Designing a nanobody against NapD

The target is NapD, the periplasmic nitrate reductase chaperone from Selenomonas.

Target sequence: MAIASLILQLEPGKAEQVQASLSSFSQLNIEKTTPTGELILVAEESSLTKLQQLCFDLEKIPGILGVLPSYVTTADEDDTDDSQN

Starting nanobody, numbered sequentially along the chain: DVQLVESGGGLVQPGGSLRLSCAASGRSIALEGVGWFRQAPGKAREFVVAISWTGRTKDAVSLEGRFTISRDNAKNTVYLQINSLRPEDTAVYYCASGRVSRISELSDEGAYDYWGQGTLVTVSS

This is the structural model for those sequences.
Amino acid sequence: MAIASLILQLEPGKAEQVQASLSSFSQLNIEKTTPTGELILVAEESSLTKLQQLCFDLEKIPGILGVLPSYVTTADEDDTDDSQN
Amino acid sequence: DVQLVESGGGLVQPGGSLRLSCAASGRSIALEGVGWFRQAPGKAREFVVAISWTGRTKDAVSLEGRFTISRDNAKNTVYLQINSLRPEDTAVYYCASGRVSRISELSDEGAYDYWGQGTLVTVSS
Repeated sequence: MAIASLILQLEPGKAEQVQASLSSFSQLNIEKTTPTGELILVAEESSLTKLQQLCFDLEKIPGILGVLPSYVTTADEDDTDDSQN
Repeated sequence: DVQLVESGGGLVQPGGSLRLSCAASGRSIALEGVGWFRQAPGKAREFVVAISWTGRTKDAVSLEGRFTISRDNAKNTVYLQINSLRPEDTAVYYCASGRVSRISELSDEGAYDYWGQGTLVTVSS
């Protein structure tokens, strides 16, 4: 389980278009916009790898200039000592 | 803080291939952009190739795709595969890491906070 706070840098004037595009991502919650026009999201994925793939996909959306993780927390994905199973 | 150690340099023949490693310690670089730069004797350091924290890549157009970057976050390591080596590829190769948000900034030395000490690649002429 990976939970991240993401800062999305947007093209000027694209916030509404980007937010509409984001509505298809059930793993995202839009928290706020900043005075300088960034969009703050919280994202949840099953792993860091899937979080990275999500952010890779976000970078393709027209209007998004960049995605910066402000922090990432991960649950221990291997919390079972099962080296012989 | 992050310490970066390059390895894999050495003497190679023209047309050969080489894989460089950039091993990070002290902190995970999974959320970092990592770039490779090189400096030939008497020349300014130049951008080679970089990978973002999300896995997007940017390479120097002049190198025509001969340089491929990959990352293995489980090993906290980034690799540079160099193919079709030429004498002009002779240089000290540096890896660098930083919190890089935009793909356009991956080629900017100023975007990187931590730098390795470099590994020498020599291509015989």

Nothing here is measured; every structure and every outcome is a computed prediction.

1. The first candidate combines the binder replacements W53M in CDR2 and R102N in CDR3. The starting design has no reliable placement on NapD, so Trp53 and Arg102 have no contacts we can assign. The variant is predicted to bind less tightly than the start. It also lacks a reliable placement, so contacts cannot explain the difference.

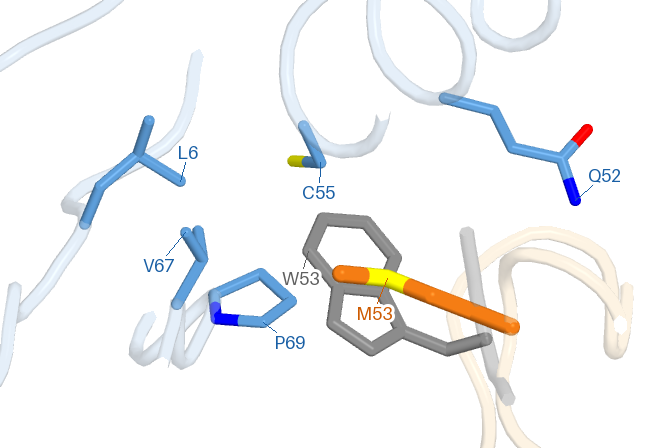
W53M near target Gln52, Cys55 and Pro69, with the old side chain gray, the new one orange and target residues blue. These views use one predicted model apiece and draw its polar contacts as dashes; some don't hold up in repeat predictions, and the text doesn't count them.

2. Again from the start, W53M is paired with R102M, putting flexible methionines in place of an aromatic ring and a positive charge. The prediction places this candidate below the starting design, and its pose is uncertain. The shared loss of Trp53 may explain both results, but neither candidate isolates it.

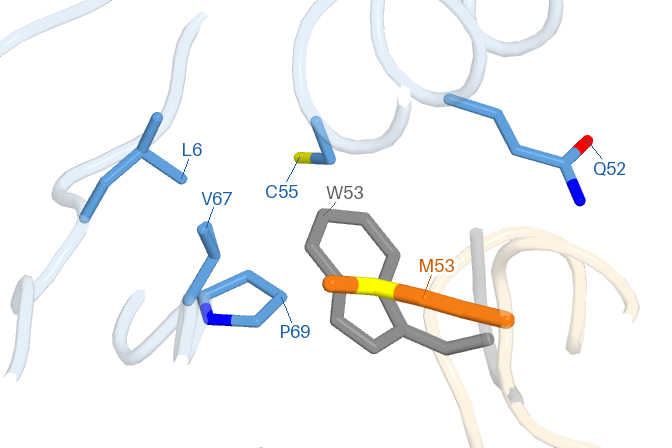
W53M with target Leu6, Gln52, Cys55, Val67 and Pro69.

3. R56M in CDR2 and R99L in CDR3 exchange two arginines, neither with known partners, for hydrophobic residues. This variant is modelled as a weaker binder than the start. No dependable binding mode emerges to show why.

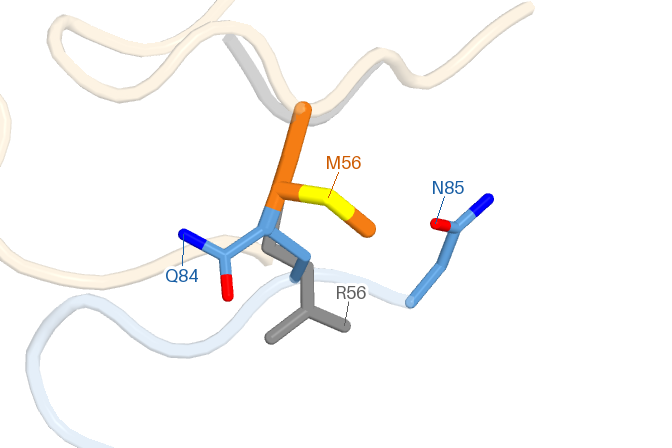
R56M near target Gln84 and Asn85, with the old binder superimposed on the new pose.

4. L31E puts a charge in CDR1, and T54W puts a large ring in CDR2, at positions whose contacts are undefined. Predicted affinity falls relative to the start. The complex remains unresolved, so we cannot tell whether charge or bulk is responsible.

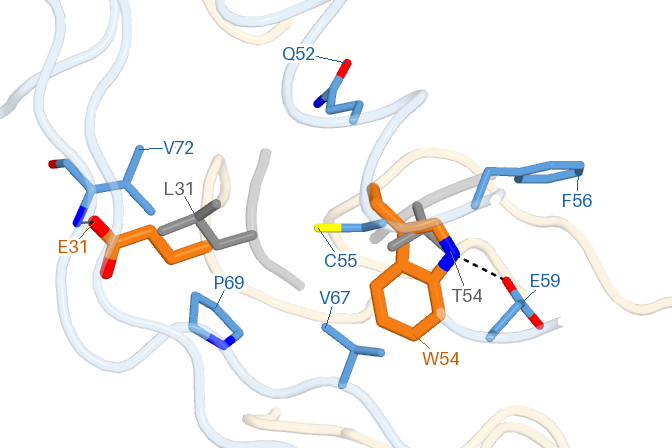
T54W and L31E among target Cys55, Phe56, Glu59, Pro69 and Val72.

5. A30S in CDR1 and E105S in CDR3 add a hydroxyl and remove a negative charge, again where no contacts are established. The variant is predicted to bind about as tightly as the start, which remains the best design so far. Its placement is still uncertain.

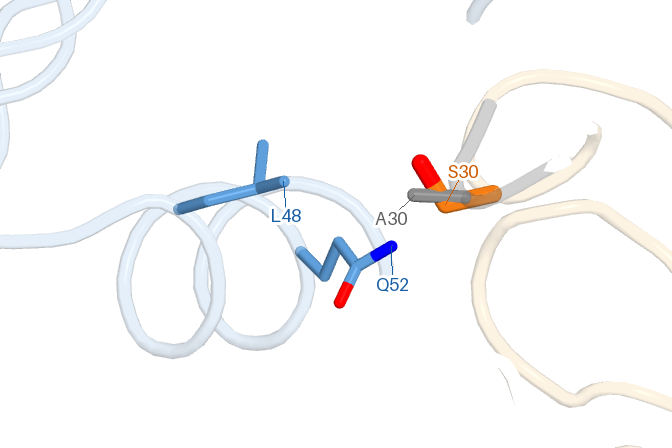
A30S beside target Leu48 and Gln52.

6. R56S shortens a CDR2 side chain, while S101Y adds an aromatic ring to CDR3; neither old residue has a defined partner. The calculation ranks this candidate above the start, and both replacements are carried forward. A credible pose now appears: binder Ser56 rests against target Phe56 and hydrogen-bonds to Glu59, while binder Tyr101 lies on target Leu68 and Pro69. A small hydrogen-bond donor plausibly suits the first site and a broad ring the nonpolar second, though their contributions cannot be separated.

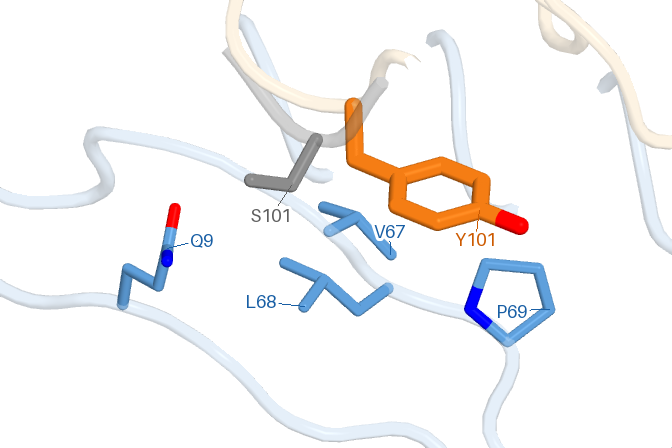
S101Y with target Gln9, Val67, Leu68 and Pro69.

7. S56Y and Y101W enlarge the serine that meets target Phe56 and Glu59 and the tyrosine that covers target Leu68 and Pro69. The variant is expected to be a weaker binder than the best design so far. The pose becomes uncertain, suggesting that at least one site accommodates the extra bulk poorly.

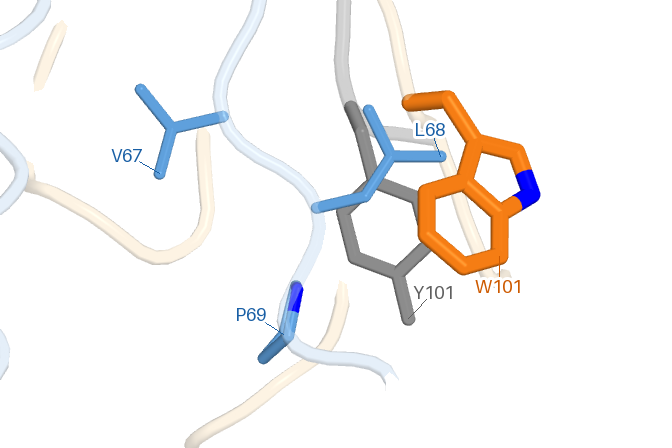
Y101W overlaid on the earlier design's pose, beside target Val67, Leu68 and Pro69.

8. Y101W now accompanies R102K. Binder Tyr101 contacts target Leu68 and Pro69, and binder Arg102 both touches and hydrogen-bonds to target Gln9. Computed affinity falls relative to the best design so far, and no clear pose survives. Tryptophan at 101 is a recurring suspect, although the shorter lysine might also miss the hydrogen bond.

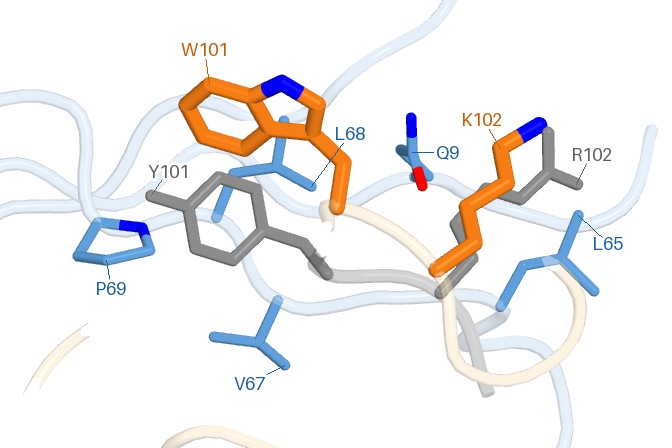
Y101W and R102K overlaid on the earlier design's pose, near target Gln9, Leu65, Leu68 and Pro69.

9. G33A in CDR1 and I103L in CDR3 alter two residues with no consistent target contact. The variant is predicted to bind more tightly than the best design so far, and both replacements are kept. Ala33 still has no regular partner, but Leu103 presses against target Glu59 and forms a backbone-to-backbone hydrogen bond with target Leu65. Meanwhile, binder Arg102 loses its hydrogen bond to target Gln9. Leucine branches farther from the backbone than isoleucine, which may let the two chains approach more closely; an effect of Ala33 on loop shape is also possible.

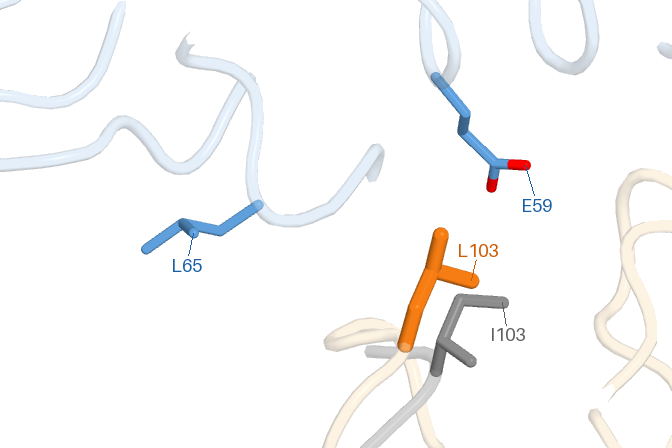
I103L beside target Glu59 and Leu65.

10. L31N and Y101R introduce an amide and a positive charge. Binder Leu31 lies against target Pro69 and Val72, and binder Tyr101 against target Leu68. The prediction puts this candidate far below the best design so far, with no trustworthy pose. Both old residues cover nonpolar surface, which these more polar side chains probably match poorly.

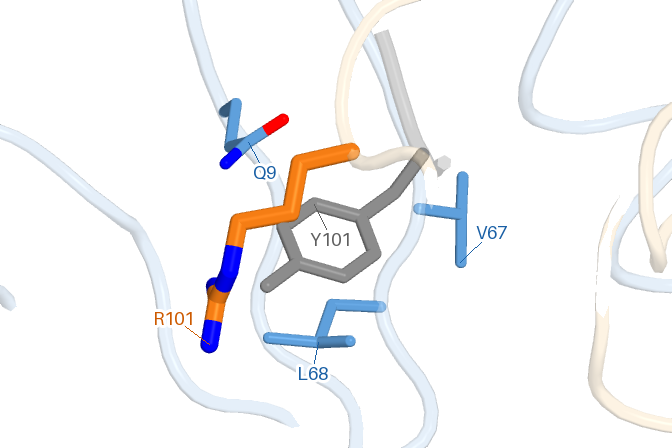
Y101R overlaid on the earlier design's pose, with target Gln9, Val67 and Leu68.

11. S52N and T54I both fall in CDR2. Ser52 only grazes target Glu59, whereas Thr54 nestles among target Cys55, Phe56 and Glu59 and hydrogen-bonds to that glutamate. This variant is modelled as a much weaker binder than the best design so far, and it cannot be placed reliably. Isoleucine keeps threonine's branching but lacks its hydroxyl, so a lost hydrogen bond is a plausible cause, though Asn52 may contribute.

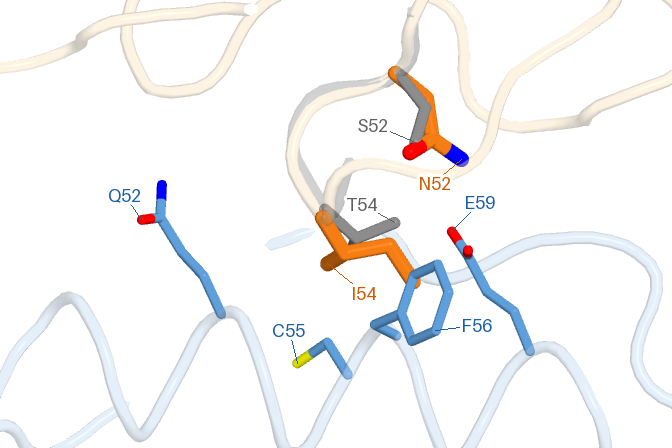
T54I and S52N overlaid on the earlier design's pose, near target Gln52, Cys55, Phe56 and Glu59.

12. Y101F removes the hydroxyl from the ring touching target Leu68, and R102Y puts a ring where arginine touches target Gln9. Predicted affinity falls sharply relative to the best design so far, and the pose is doubtful. Tyr101 shows no hydrogen bond to the target, so its contacts do not explain a need for the hydroxyl. The rigid ring at 102 could also be responsible.

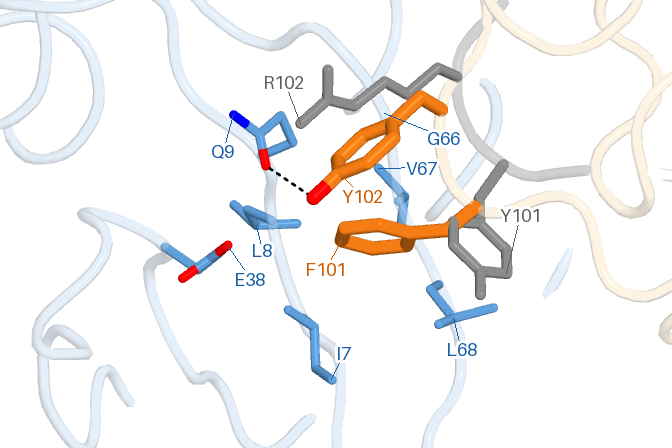
Y101F and R102Y with target Gln9, Glu38, Val67 and Leu68.

13. Y101F is next paired with R102M, changing the same contacts with target Leu68 and Gln9. The variant is expected to bind far less tightly than the best design so far, and it has no settled pose. A similar result with two different residues at 102 points toward Y101F, although that replacement is not tested alone.

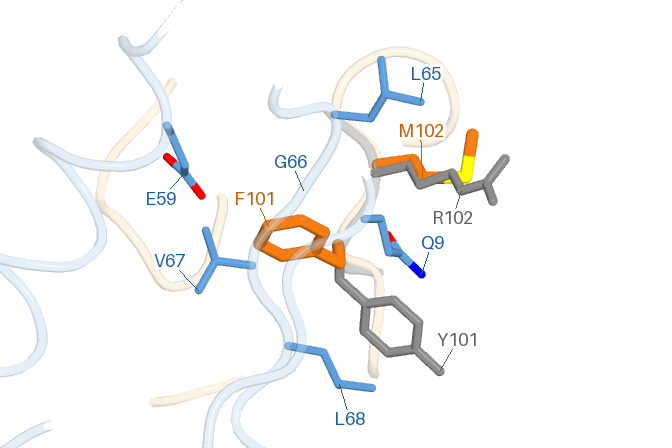
Y101F and R102M overlaid on the earlier design's pose, near target Gln9, Leu65 and Leu68.

14. A30L enlarges a residue whose backbone hydrogen-bonds to target Gln52, and T54E replaces the threonine held by target Cys55, Phe56 and Glu59. The calculation ranks this candidate far below the best design so far and gives no convincing placement. Glu54 would probably repel target Glu59 as well as give up the hydrogen bond. As with isoleucine, the hydroxyl at 54 is gone, but the bulk of Leu30 may matter too.

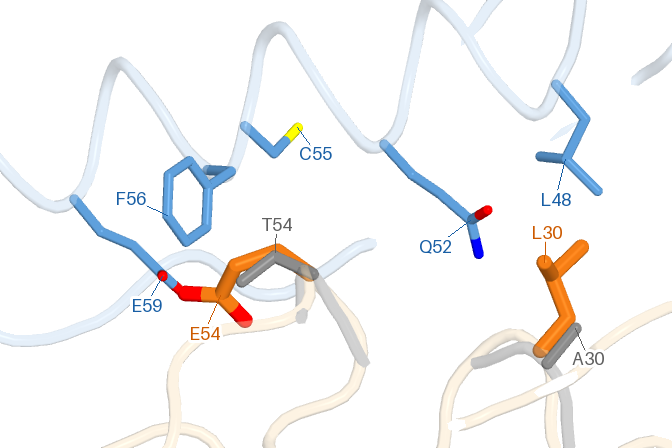
T54E and A30L overlaid on the earlier design's pose, with target Gln52, Cys55, Phe56 and Glu59.

15. G55S and S56G swap two neighbours in CDR2. Gly55 just brushes target Phe56, while Ser56 leans on that ring and hydrogen-bonds to target Glu59. The variant is predicted to be a far weaker binder than the best design so far, with an uncertain binding mode. Glycine at 56 has no side chain to offer, and serine at 55 may resist a turn that glycine adopts easily.

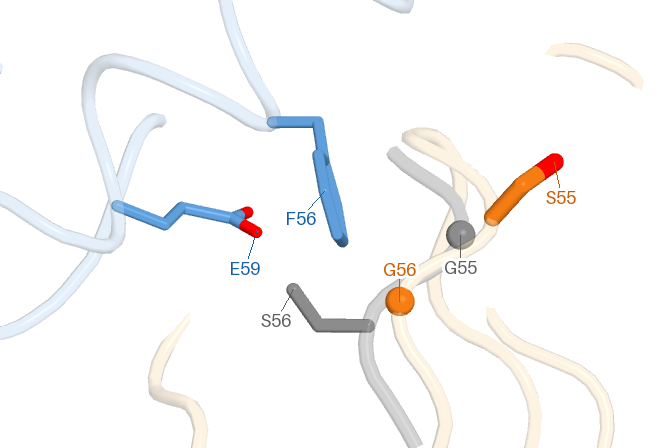
S56G and G55S beside target Phe56 and Glu59.

16. S52R lengthens a residue in light contact with target Glu59, and W53F shrinks an aromatic side chain. Binder Trp53 sits against target Gln52, Cys55 and Pro69 and hydrogen-bonds to the backbone of Val67. Modelled affinity drops steeply relative to the best design so far, and the pose is no longer dependable. Phenylalanine lacks both tryptophan's breadth and its ring NH donor, while arginine may crowd the site despite the nearby negative charge.

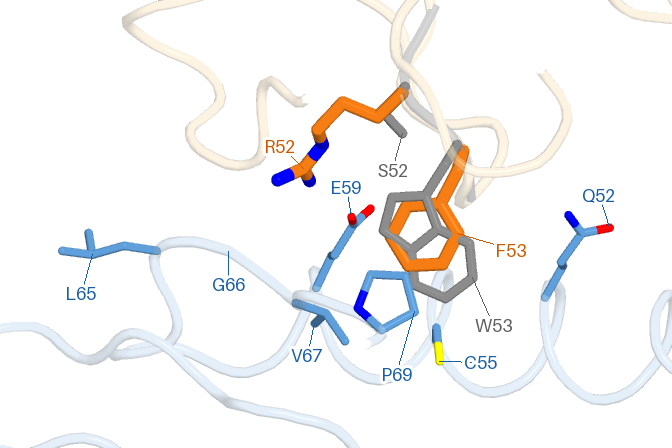
W53F and S52R overlaid on the earlier design's pose, among target Gln52, Cys55, Glu59, Val67 and Pro69.

17. R99E and R102I replace two CDR3 arginines. Arg99 has no persistent target contact, and Arg102 touches target Gln9. The variant is predicted to bind more tightly than the best design so far, and both replacements are kept. Ile102 retains the contact with target Gln9 and adds one with Leu65, so improved hydrophobic packing is a reasonable inference. Glu99 finds no steady partner, but could act through overall charge or loop shape.

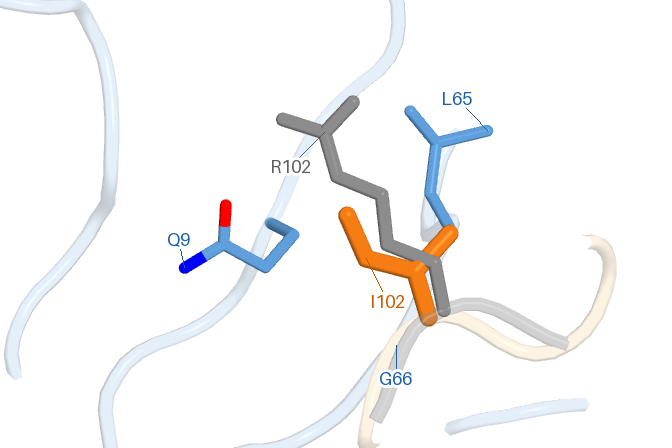
R102I with target Gln9, Leu65 and Gly66.

The best design overall is candidate 17, carrying G33A, R56S, R99E, S101Y, R102I and I103L. It is predicted to bind far better than the start, although its modelled interface is only moderately certain.

Final sequence: DVQLVESGGGLVQPGGSLRLSCAASGRSIALEAVGWFRQAPGKAREFVVAISWTGSTKDAVSLEGRFTISRDNAKNTVYLQINSLRPEDTAVYYCASGEVYILSELSDEGAYDYWGQGTLVTVSS

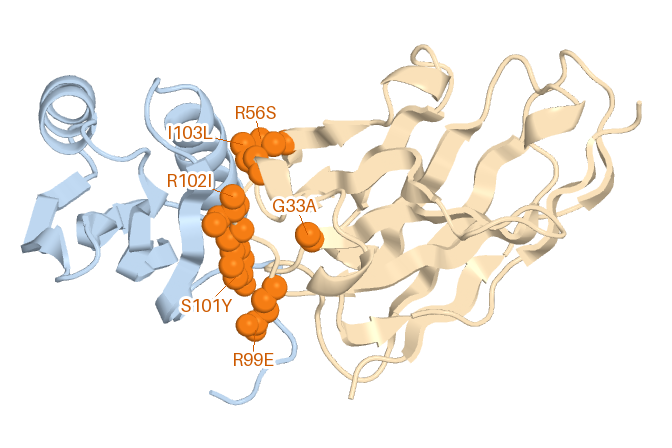
The whole final complex, with the target pale blue, the binder pale orange and the side chains that differ from the start as orange spheres.

What does NapD want from a binder? On the target helix bearing Gln52, Cys55, Phe56 and Glu59, the predictions favor a CDR2 with one large ring and small hydroxyl-bearing neighbours. Binder Trp53 bridges that helix and the target strand at Val67 and Pro69, while binder Thr54 and Ser56 both touch target Phe56 and hydrogen-bond to Glu59. Binder framework residue Asn73 and the backbones of Ala30 and Trp53 add hydrogen bonds to target Gln52.

Along the target's strands, the predictions favor uncharged side chains that cover nonpolar surface. Binder Leu31 meets target Val72, Tyr101 covers target Leu68 and Pro69, and Ile102 reaches target Gln9 and Leu65. Binder Leu103 pairs its backbone with target Leu65 while resting on Glu59.

The predictions disfavor candidates that make binder position 31 polar, shrink Trp53, remove the hydroxyl at 54, enlarge or remove the serine side chain at 56, or exchange Tyr101 even for another aromatic residue. Because every candidate changes two residues at once, each of these single-position preferences remains an inference.